# Substitutions in a helical minibinder against an acyl carrier protein

Target, acyl carrier protein from Candidatus Borkfalkia ceftriaxoniphila: MEAENTVRNIVWQNCNGGEMPELDTELKDLNLDSLSFIAVIVGLEEAFGFEFKDEELNVYGYRTVRDLLSRVQKSREDITCII

Starting binder, 94 residues: SNLEKEKAKLEREARELRRKLHEEEKVVKKEIKTPEQKEAFAKKAEISLAEAKEKREEAKELLKENPNDEILKNIIRDFRIAILYIIYLLLLVQ

This is the structural model for those sequences.
């Protein structure tokens, strides 16, 4: 829940106005240019304390806001599983 | 001092790289069409990627000795943005 709101806010801050995006909103519908999308990626990295691997940055692997949330949640699960 | 000179150099390099990448995006979208052009761009971009990663690591080493330096933190962030931009351009030419 907290992660969901954080991801939605980071995406929203880099949109050109409008309503806060829903999880099932397709990223292509948000009209993010390259630098805005990169700002979303960096924002997620800073907020959740990880860095995307180069192979994870396939634009076609992230269709919706939910796909970004899923990637972020995966990084948090890895930290928990360590100890 | 040597630290301030290194910081100014890295700041300038990050800024120049971002400007270069913005212009290269225009070229990729409009002019790069043949497999030979795509391969040539990709080879140049991989070199730029390695250089950007090296410069980012250089800034991180300086930060270890100056851990509260906000300018160094911004330099590290700016190179991360440039690195991601290069990766985006590499995906775009595929």
């Amino acid at each position: 829940m907290e992660a969901e709101n954080t991801v939605r806010n980071i995406v929203w801050q880099n949109c050109n106005g409008g309503e806060m995006p829903e999880l099932d909103t397709e990223l292509k519908d948000l009209n993010l240019d390259s630098l805005s999308f990169i700002a979303v990626i960096v924002g997620l990295e800073e907020a959740f304390g990880f860095e995307f691997k180069d192979e994870e940055l396939n634009v076609y692997g992230y269709r919706t806001v939910r796909d970004l949330l899923s990637r972020v949640q995966k990084s948090r699960e890895d930290i928990t599983c360590i100890i | 001092s040597n630290l301030e000179k290194e910081k100014a150099k890295l700041e300038r390099e990050a800024r120049e790289l971002r400007r270069k990448l913005h212009e290269e995006e225009k070229v990729v979208k409009k002019e790069i069409k043949t497999p030979e052009q795509k391969e040539a761009f990709a080879k140049k971009a991989e070199i730029s990627l390695a250089e950007a990663k090296e410069k980012r690591e250089e800034a991180k080493e300086l930060l270890k000795e100056n851990p509260n330096d906000e300018i160094l933190k911004n330099i590290i962030r700016d190179f991360r943005i440039a690195i991601l931009y290069i990766i985006y351009l590499l995906l775009l030419v595929q």

The site on the target is largely helical. It has a hydrophobic patch (Leu35, Ile38, Ile41, Val42 and the loop residue Leu57), Ser34, and the acidic Glu45, Glu46, Glu51 and Asp54. The starting binder covers the patch with Ile81, Leu84, Tyr85 and Ile87 of helix 3, and meets the acids with Lys53, Arg56, Arg77 and Arg80.

All structures and binding outcomes here are computed predictions, and none is measured. Each mutant is compared with the parent sequence, meaning the best design up to that point.

## 1. E25R and R56F

With E25R and R56F, predicted binding moves sharply downward. Binder Glu25, in helix 1, hydrogen-bonds to target Ser34, which arginine only grazes. Binder Arg56, in helix 2, forms a salt bridge with target Glu51, while phenylalanine finds no lasting partner. Either lost polar contact could be responsible, and the parent sequence stays.

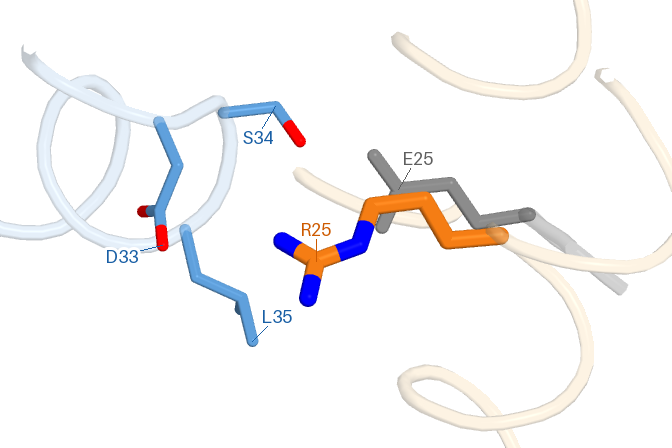
E25R near target Asp33, Ser34 and Leu35, with the old side chain in gray, the new one in orange and target residues in blue. Throughout, dashed lines are the polar contacts of just the one model drawn; the discussion ignores those that don't recur across predictions.

## 2. L91N

The L91N mutant's engagement with the target likely intensifies. Near the end of binder helix 3, leucine rests against target Asn58, whereas asparagine hydrogen-bonds to the backbone of target Leu57. Loops often leave backbone groups exposed, so a small amide plausibly suits this spot better than a hydrocarbon. L91N enters the parent sequence.

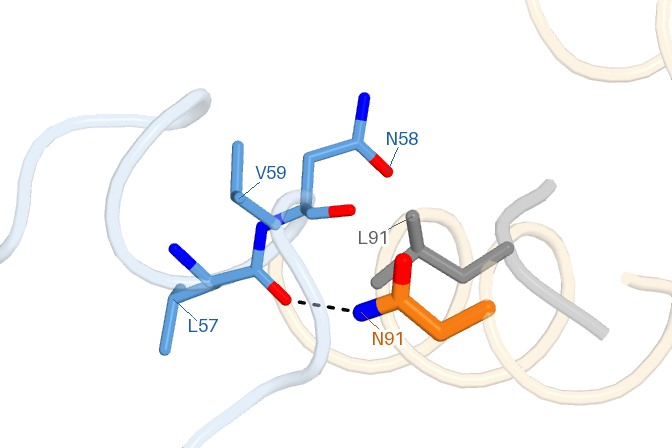
L91N beside target Leu57, Asn58 and Val59.

## 3. K53H and R77T

The predicted outcome of K53H with R77T is no real change in binding. In binder helix 2, histidine replaces the Lys53 salt bridge to target Asp54 with a hydrogen bond and close packing. In helix 3, threonine gives up Arg77's contact with target Val42 and its salt bridge to Glu46. The pose shifts, bringing binder Tyr88 against target Asp33 and binder Asn91 against target Val59, which may offset the losses. Neither substitution is kept.

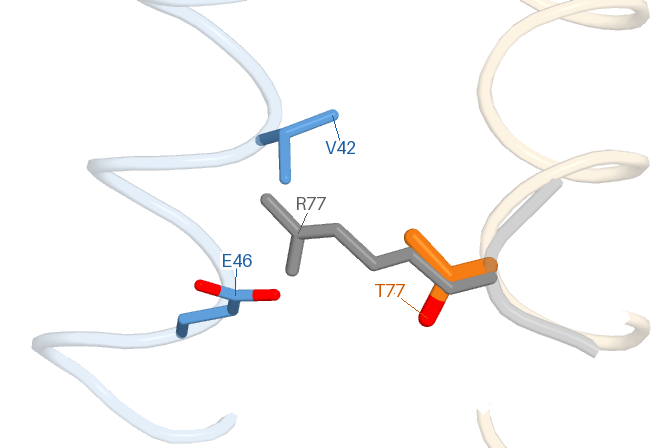
R77T with target Val42 and Glu46.

## 4. L49F

The L49F mutant is expected to bind less tightly than the parent sequence. Leu49, in binder helix 2, has no stable contact with the target, and phenylalanine only brushes target Asp54. An aromatic ring offers a carboxylate little, but so faint a contact does not explain the drop. Leucine stays.

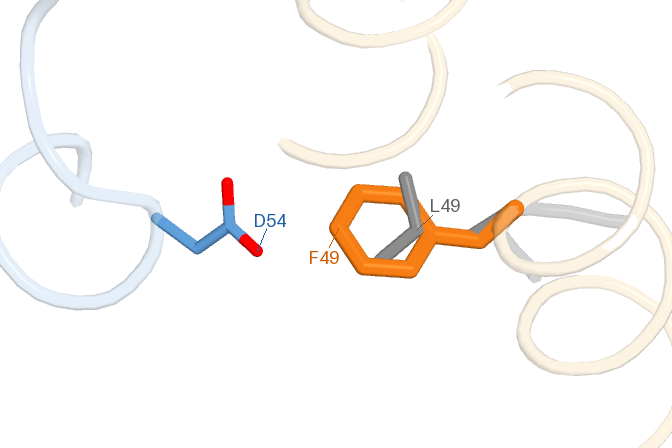
L49F near target Asp54.

## 5. L49F, K53R, Y88A and L90R

For L49F, K53R, Y88A and L90R together, predicted binding heads steeply downward. Binder Phe49 now lies against target Asp54, while binder Arg53 fails to maintain lysine's salt bridge there and binder Ile87 loses touch with the same aspartate. The ring may be crowding its neighbours out. In binder helix 3, alanine preserves little of Tyr88's contact with target Ser34, and position 90 stays clear of the target. All four are discarded.

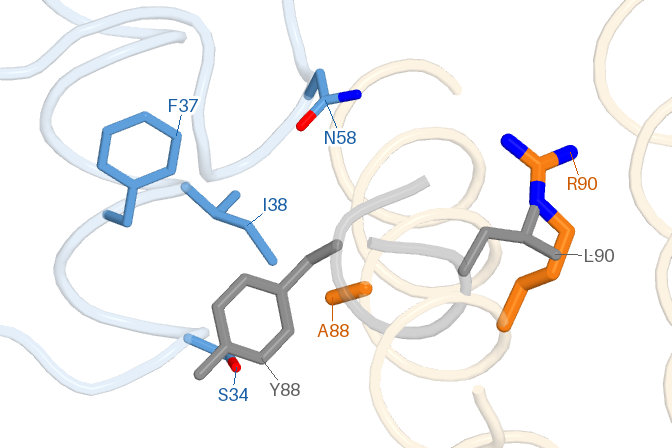
Y88A and L90R with target Ser34, Phe37, Ile38 and Asn58.

## 6. R77P

The R77P mutant's engagement with the target likely remains steady. Proline removes binder Arg77's contacts with target Val42 and Glu46 and supplies none of its own. Together with the threonine result, this suggests that the Glu46 salt bridge contributes little, as is common for solvent-exposed ion pairs. With nothing gained, arginine remains.

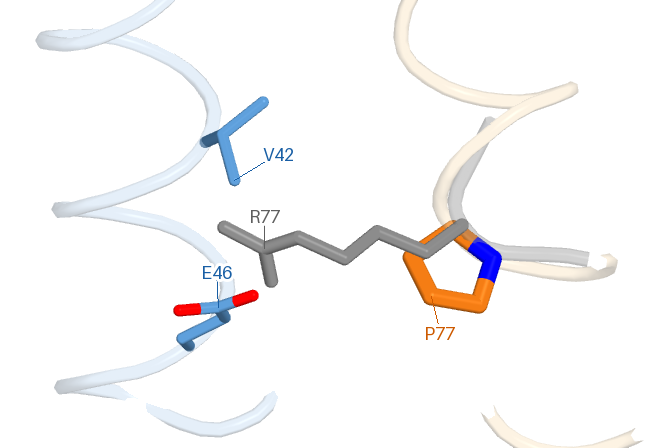
R77P with target Val42 and Glu46.

## 7. K53R, R56K, L84M and Y85K

The computed outcome of K53R, R56K, L84M and Y85K is a large loss of binding. The two swaps in binder helix 2 conserve charge yet lose the salt bridges to target Asp54 and Glu51, so reach and geometry appear to matter too. In helix 3, methionine keeps Leu84's contacts with target Ile38 and Leu57 but not Ile41, and lysine scarcely reaches the Ile38 that Tyr85 covered. Binder Glu25 also releases target Ser34. No single cause can be separated out, and the parent sequence stands.

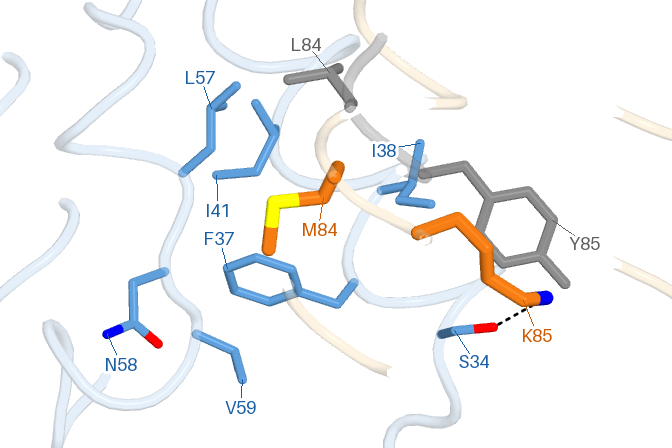
L84M and Y85K among target Ser34, Phe37, Ile38, Ile41 and Leu57.

## 8. E25Y and L84N

A mutant with E25Y and L84N should, by prediction, bind less tightly than the parent sequence. Binder Tyr25 leans on target Ser34 without glutamate's hydrogen bond. Binder Asn84 retains target Leu57 but loses Ile38 and Ile41, probably being too short and polar to cover the patch. Binder Tyr85 gains a hydrogen bond to target Ser34, but binder Lys53 loses target Asp54 and binder Arg80 loses the target Phe52 backbone. The pair is dropped.

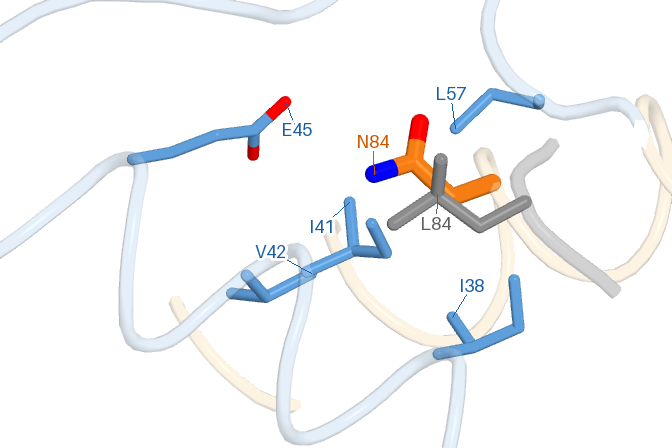
L84N facing target Ile38, Ile41, Val42, Glu45 and Leu57.

## 9. E6A, R56W, D78E and Y88L

Under E6A, R56W, D78E and Y88L, predicted binding moves in neither direction. Binder positions 6 and 78 make no stable target contact before or after. Binder Trp56 lies against target Glu51 in place of the salt bridge, so a broad ring may partly stand in for the charge, although binder Arg80 no longer touches Glu51. Binder Leu88 only skims target Ser34 and Phe37. Opposing effects could be cancelling, and nothing is carried forward.

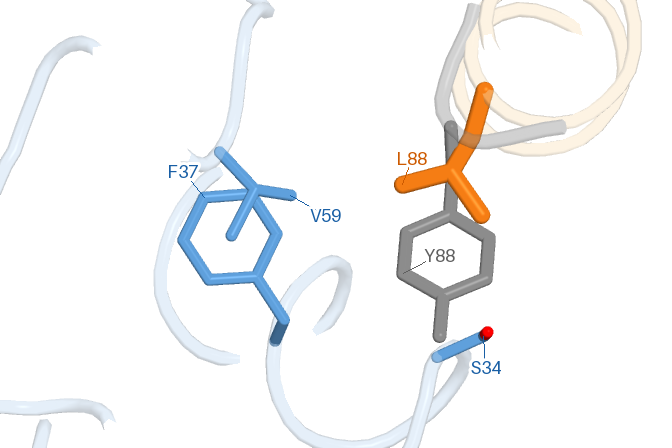
Y88L near target Ser34, Phe37 and Val59.

## 10. L84Q and N91S

With L84Q and N91S, engagement with the target likely fades substantially. Binder Gln84 keeps leucine's contacts with target Ile38, Ile41 and Leu57 and adds a hydrogen bond to Glu45. Binder Ser91, shorter than asparagine, loses the bond to the target Leu57 backbone. That is the visible loss, though placing a neutral amide against the hydrophobic patch may also carry a cost. Both are rejected.

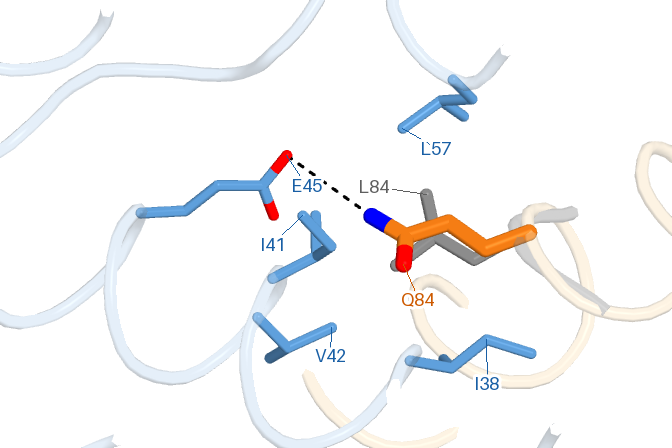
L84Q with target Ile38, Ile41, Val42, Glu45 and Leu57.

## 11. R56Q and N91D

The modelled outcome of R56Q with N91D is a heavy loss of binding. Binder Gln56 lacks the charge for a salt bridge and hardly meets target Glu51. Binder Asp91 loses the bond to the target Leu57 backbone and only grazes Asn58. Aspartate matches asparagine in size but cannot normally donate a hydrogen bond, which suggests that this position needs a donor. The parent sequence is unchanged.

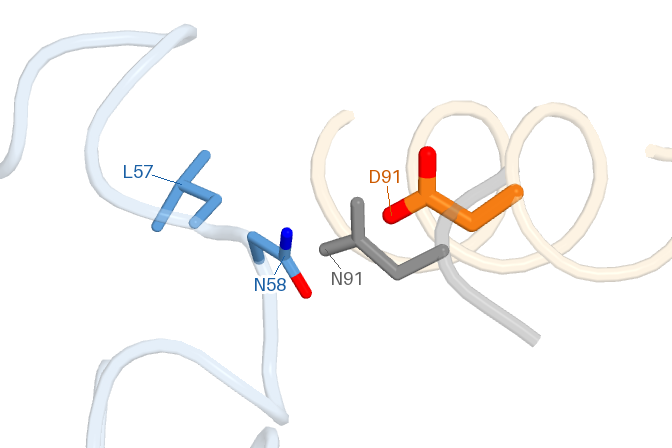
N91D beside target Leu57 and Asn58.

## 12. R56I

The R56I mutant is predicted to bind less tightly than the parent sequence. Short, branched and uncharged, isoleucine loses binder Arg56's salt bridge to target Glu51 and makes no replacement contact. As a lone substitution, it indicates that arginine is useful in this parent, probably because it reaches Glu51. Arg56 stays.

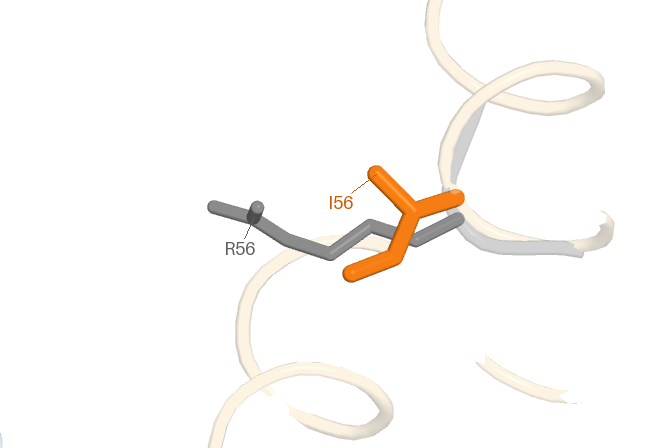
R56I, with the old binder laid onto the new pose and no target residue close enough to be drawn.

## 13. L84P and I87E

L84P with I87E sends predicted binding far downward. Binder Pro84 still touches target Ile38 and Leu57 but loses Ile41, and proline may distort helix 3. Binder Glu87 abandons isoleucine's contacts with target Asp54 and Leu57, plausibly repelled by the aspartate. Binder Glu25 and Lys53 also lose their bonds to target Ser34 and Asp54. Neither substitution is retained.

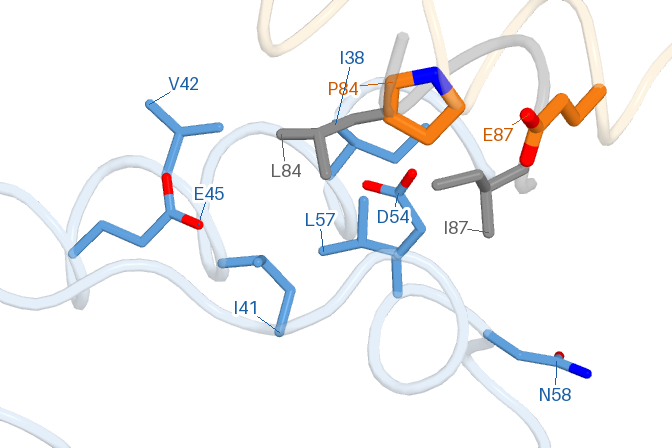
L84P and I87E opposite target Ile38, Ile41, Asp54 and Leu57.

## 14. E57A and Y88L

The engagement of the E57A and Y88L mutant with the target likely strengthens. Binder position 57, in helix 2, has no stable target contact as either residue. At binder position 88, tyrosine's contact with target Ser34 gives way to leucine nestled against Phe37 and Ile38, a good hydrophobic match. Leu88 does not settle this way in mutant 9, so its fit seems to depend on context. Removing a negative charge from a binder facing an acidic site may also help. Both enter the parent sequence.

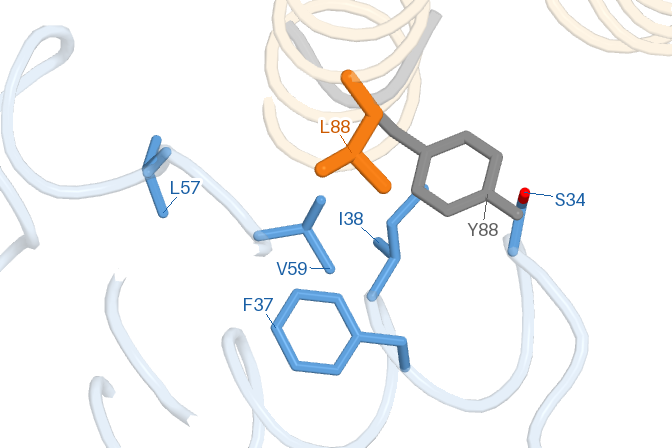
Y88L with target Ser34, Phe37, Ile38, Leu57 and Val59.

## 15. R80Q

The predicted outcome of R80Q is a large loss of binding. Arg80, in binder helix 3, forms a salt bridge with target Glu45, lies against Glu51 and hydrogen-bonds to the Phe52 backbone. Glutamine manages only a hydrogen bond to Glu45. This isolated change suggests that a long, positively charged side chain matters here, and arginine is retained.

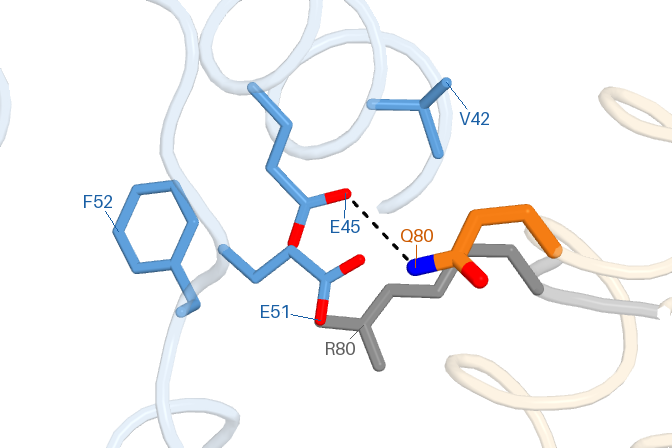
R80Q with target Val42, Glu45, Glu51 and Phe52.

## 16. E11M, H22K, R80K and L84K

A mutant carrying E11M, H22K, R80K and L84K is expected to bind more tightly than the parent sequence. In binder helix 1, Met11 stays away from the target and Lys22 just brushes target Leu35. Binder Lys80 gives up target Glu51 and Phe52 but keeps the Glu45 salt bridge and gains Val42. Binder Lys84 lays its hydrocarbon stem across target Ile38, Val42 and Leu57, losing Ile41, and also forms a salt bridge with Glu45. Unlike the other residues tried at 84, lysine offers both nonpolar length and a complementary charge.

Binder Arg18 gains target Leu35, and binder Ile81 gains target Val42. The salt bridges from binder Lys53 and Arg56 disappear, so they seem dispensable in this arrangement. No substitution can be credited alone, and all four are kept.

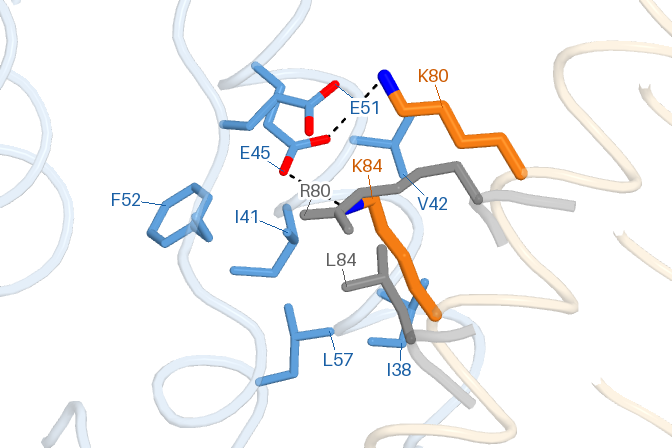
L84K and R80K with target Ile38, Val42, Glu45, Glu51 and Leu57.

## The final design

Mutant 16 is the best overall, combining E11M, H22K, E57A, R80K, L84K, Y88L and L91N. It is predicted to bind far better than the starting design, with a confidently modelled interface.

Final binder: SNLEKEKAKLMREARELRRKLKEEEKVVKKEIKTPEQKEAFAKKAEISLAEAKEKRAEAKELLKENPNDEILKNIIRDFKIAIKYIILLLNLVQ

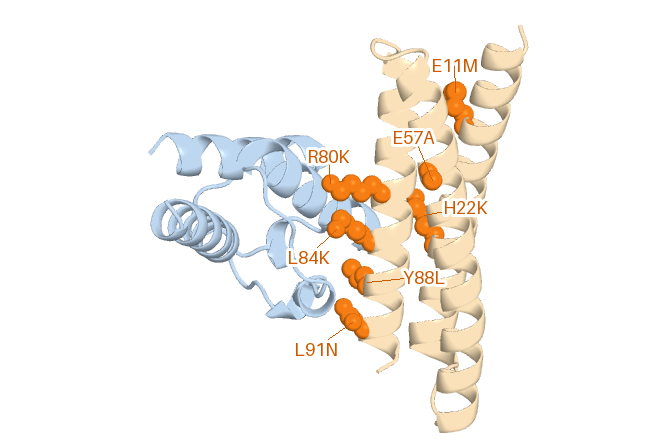
The whole final complex, with the target in pale blue, the binder in pale orange and side chains that differ from the start as orange spheres.

## What this target wants from a binder

The predictions favor a helix that covers the target's hydrophobic patch and brings positive charge to target Glu45. Binder position 80 does best with arginine or lysine. Position 84 suits a side chain with enough hydrocarbon to cover target Ile38 and Leu57, either leucine or, alongside Lys80, lysine. Binder Ile81, Tyr85, Ile87 and Leu88 complete the nonpolar face. At the edges, the models favor binder Asn91 bonding to the target's backbone at Leu57 and, in the final design, Asp54. They also retain binder Glu25 at target Ser34.

Binder position 77 appears tolerant, while the value of the salt bridges from 53 and 56 seems to depend on context. The clearest changes to avoid are glutamine at 80, phenylalanine at 49 and isoleucine at 56, each predicted to weaken binding by itself. With less certainty, since they come in combinations, the predictions also disfavor asparagine or proline at 84, glutamate at 87, and serine or aspartate at 91.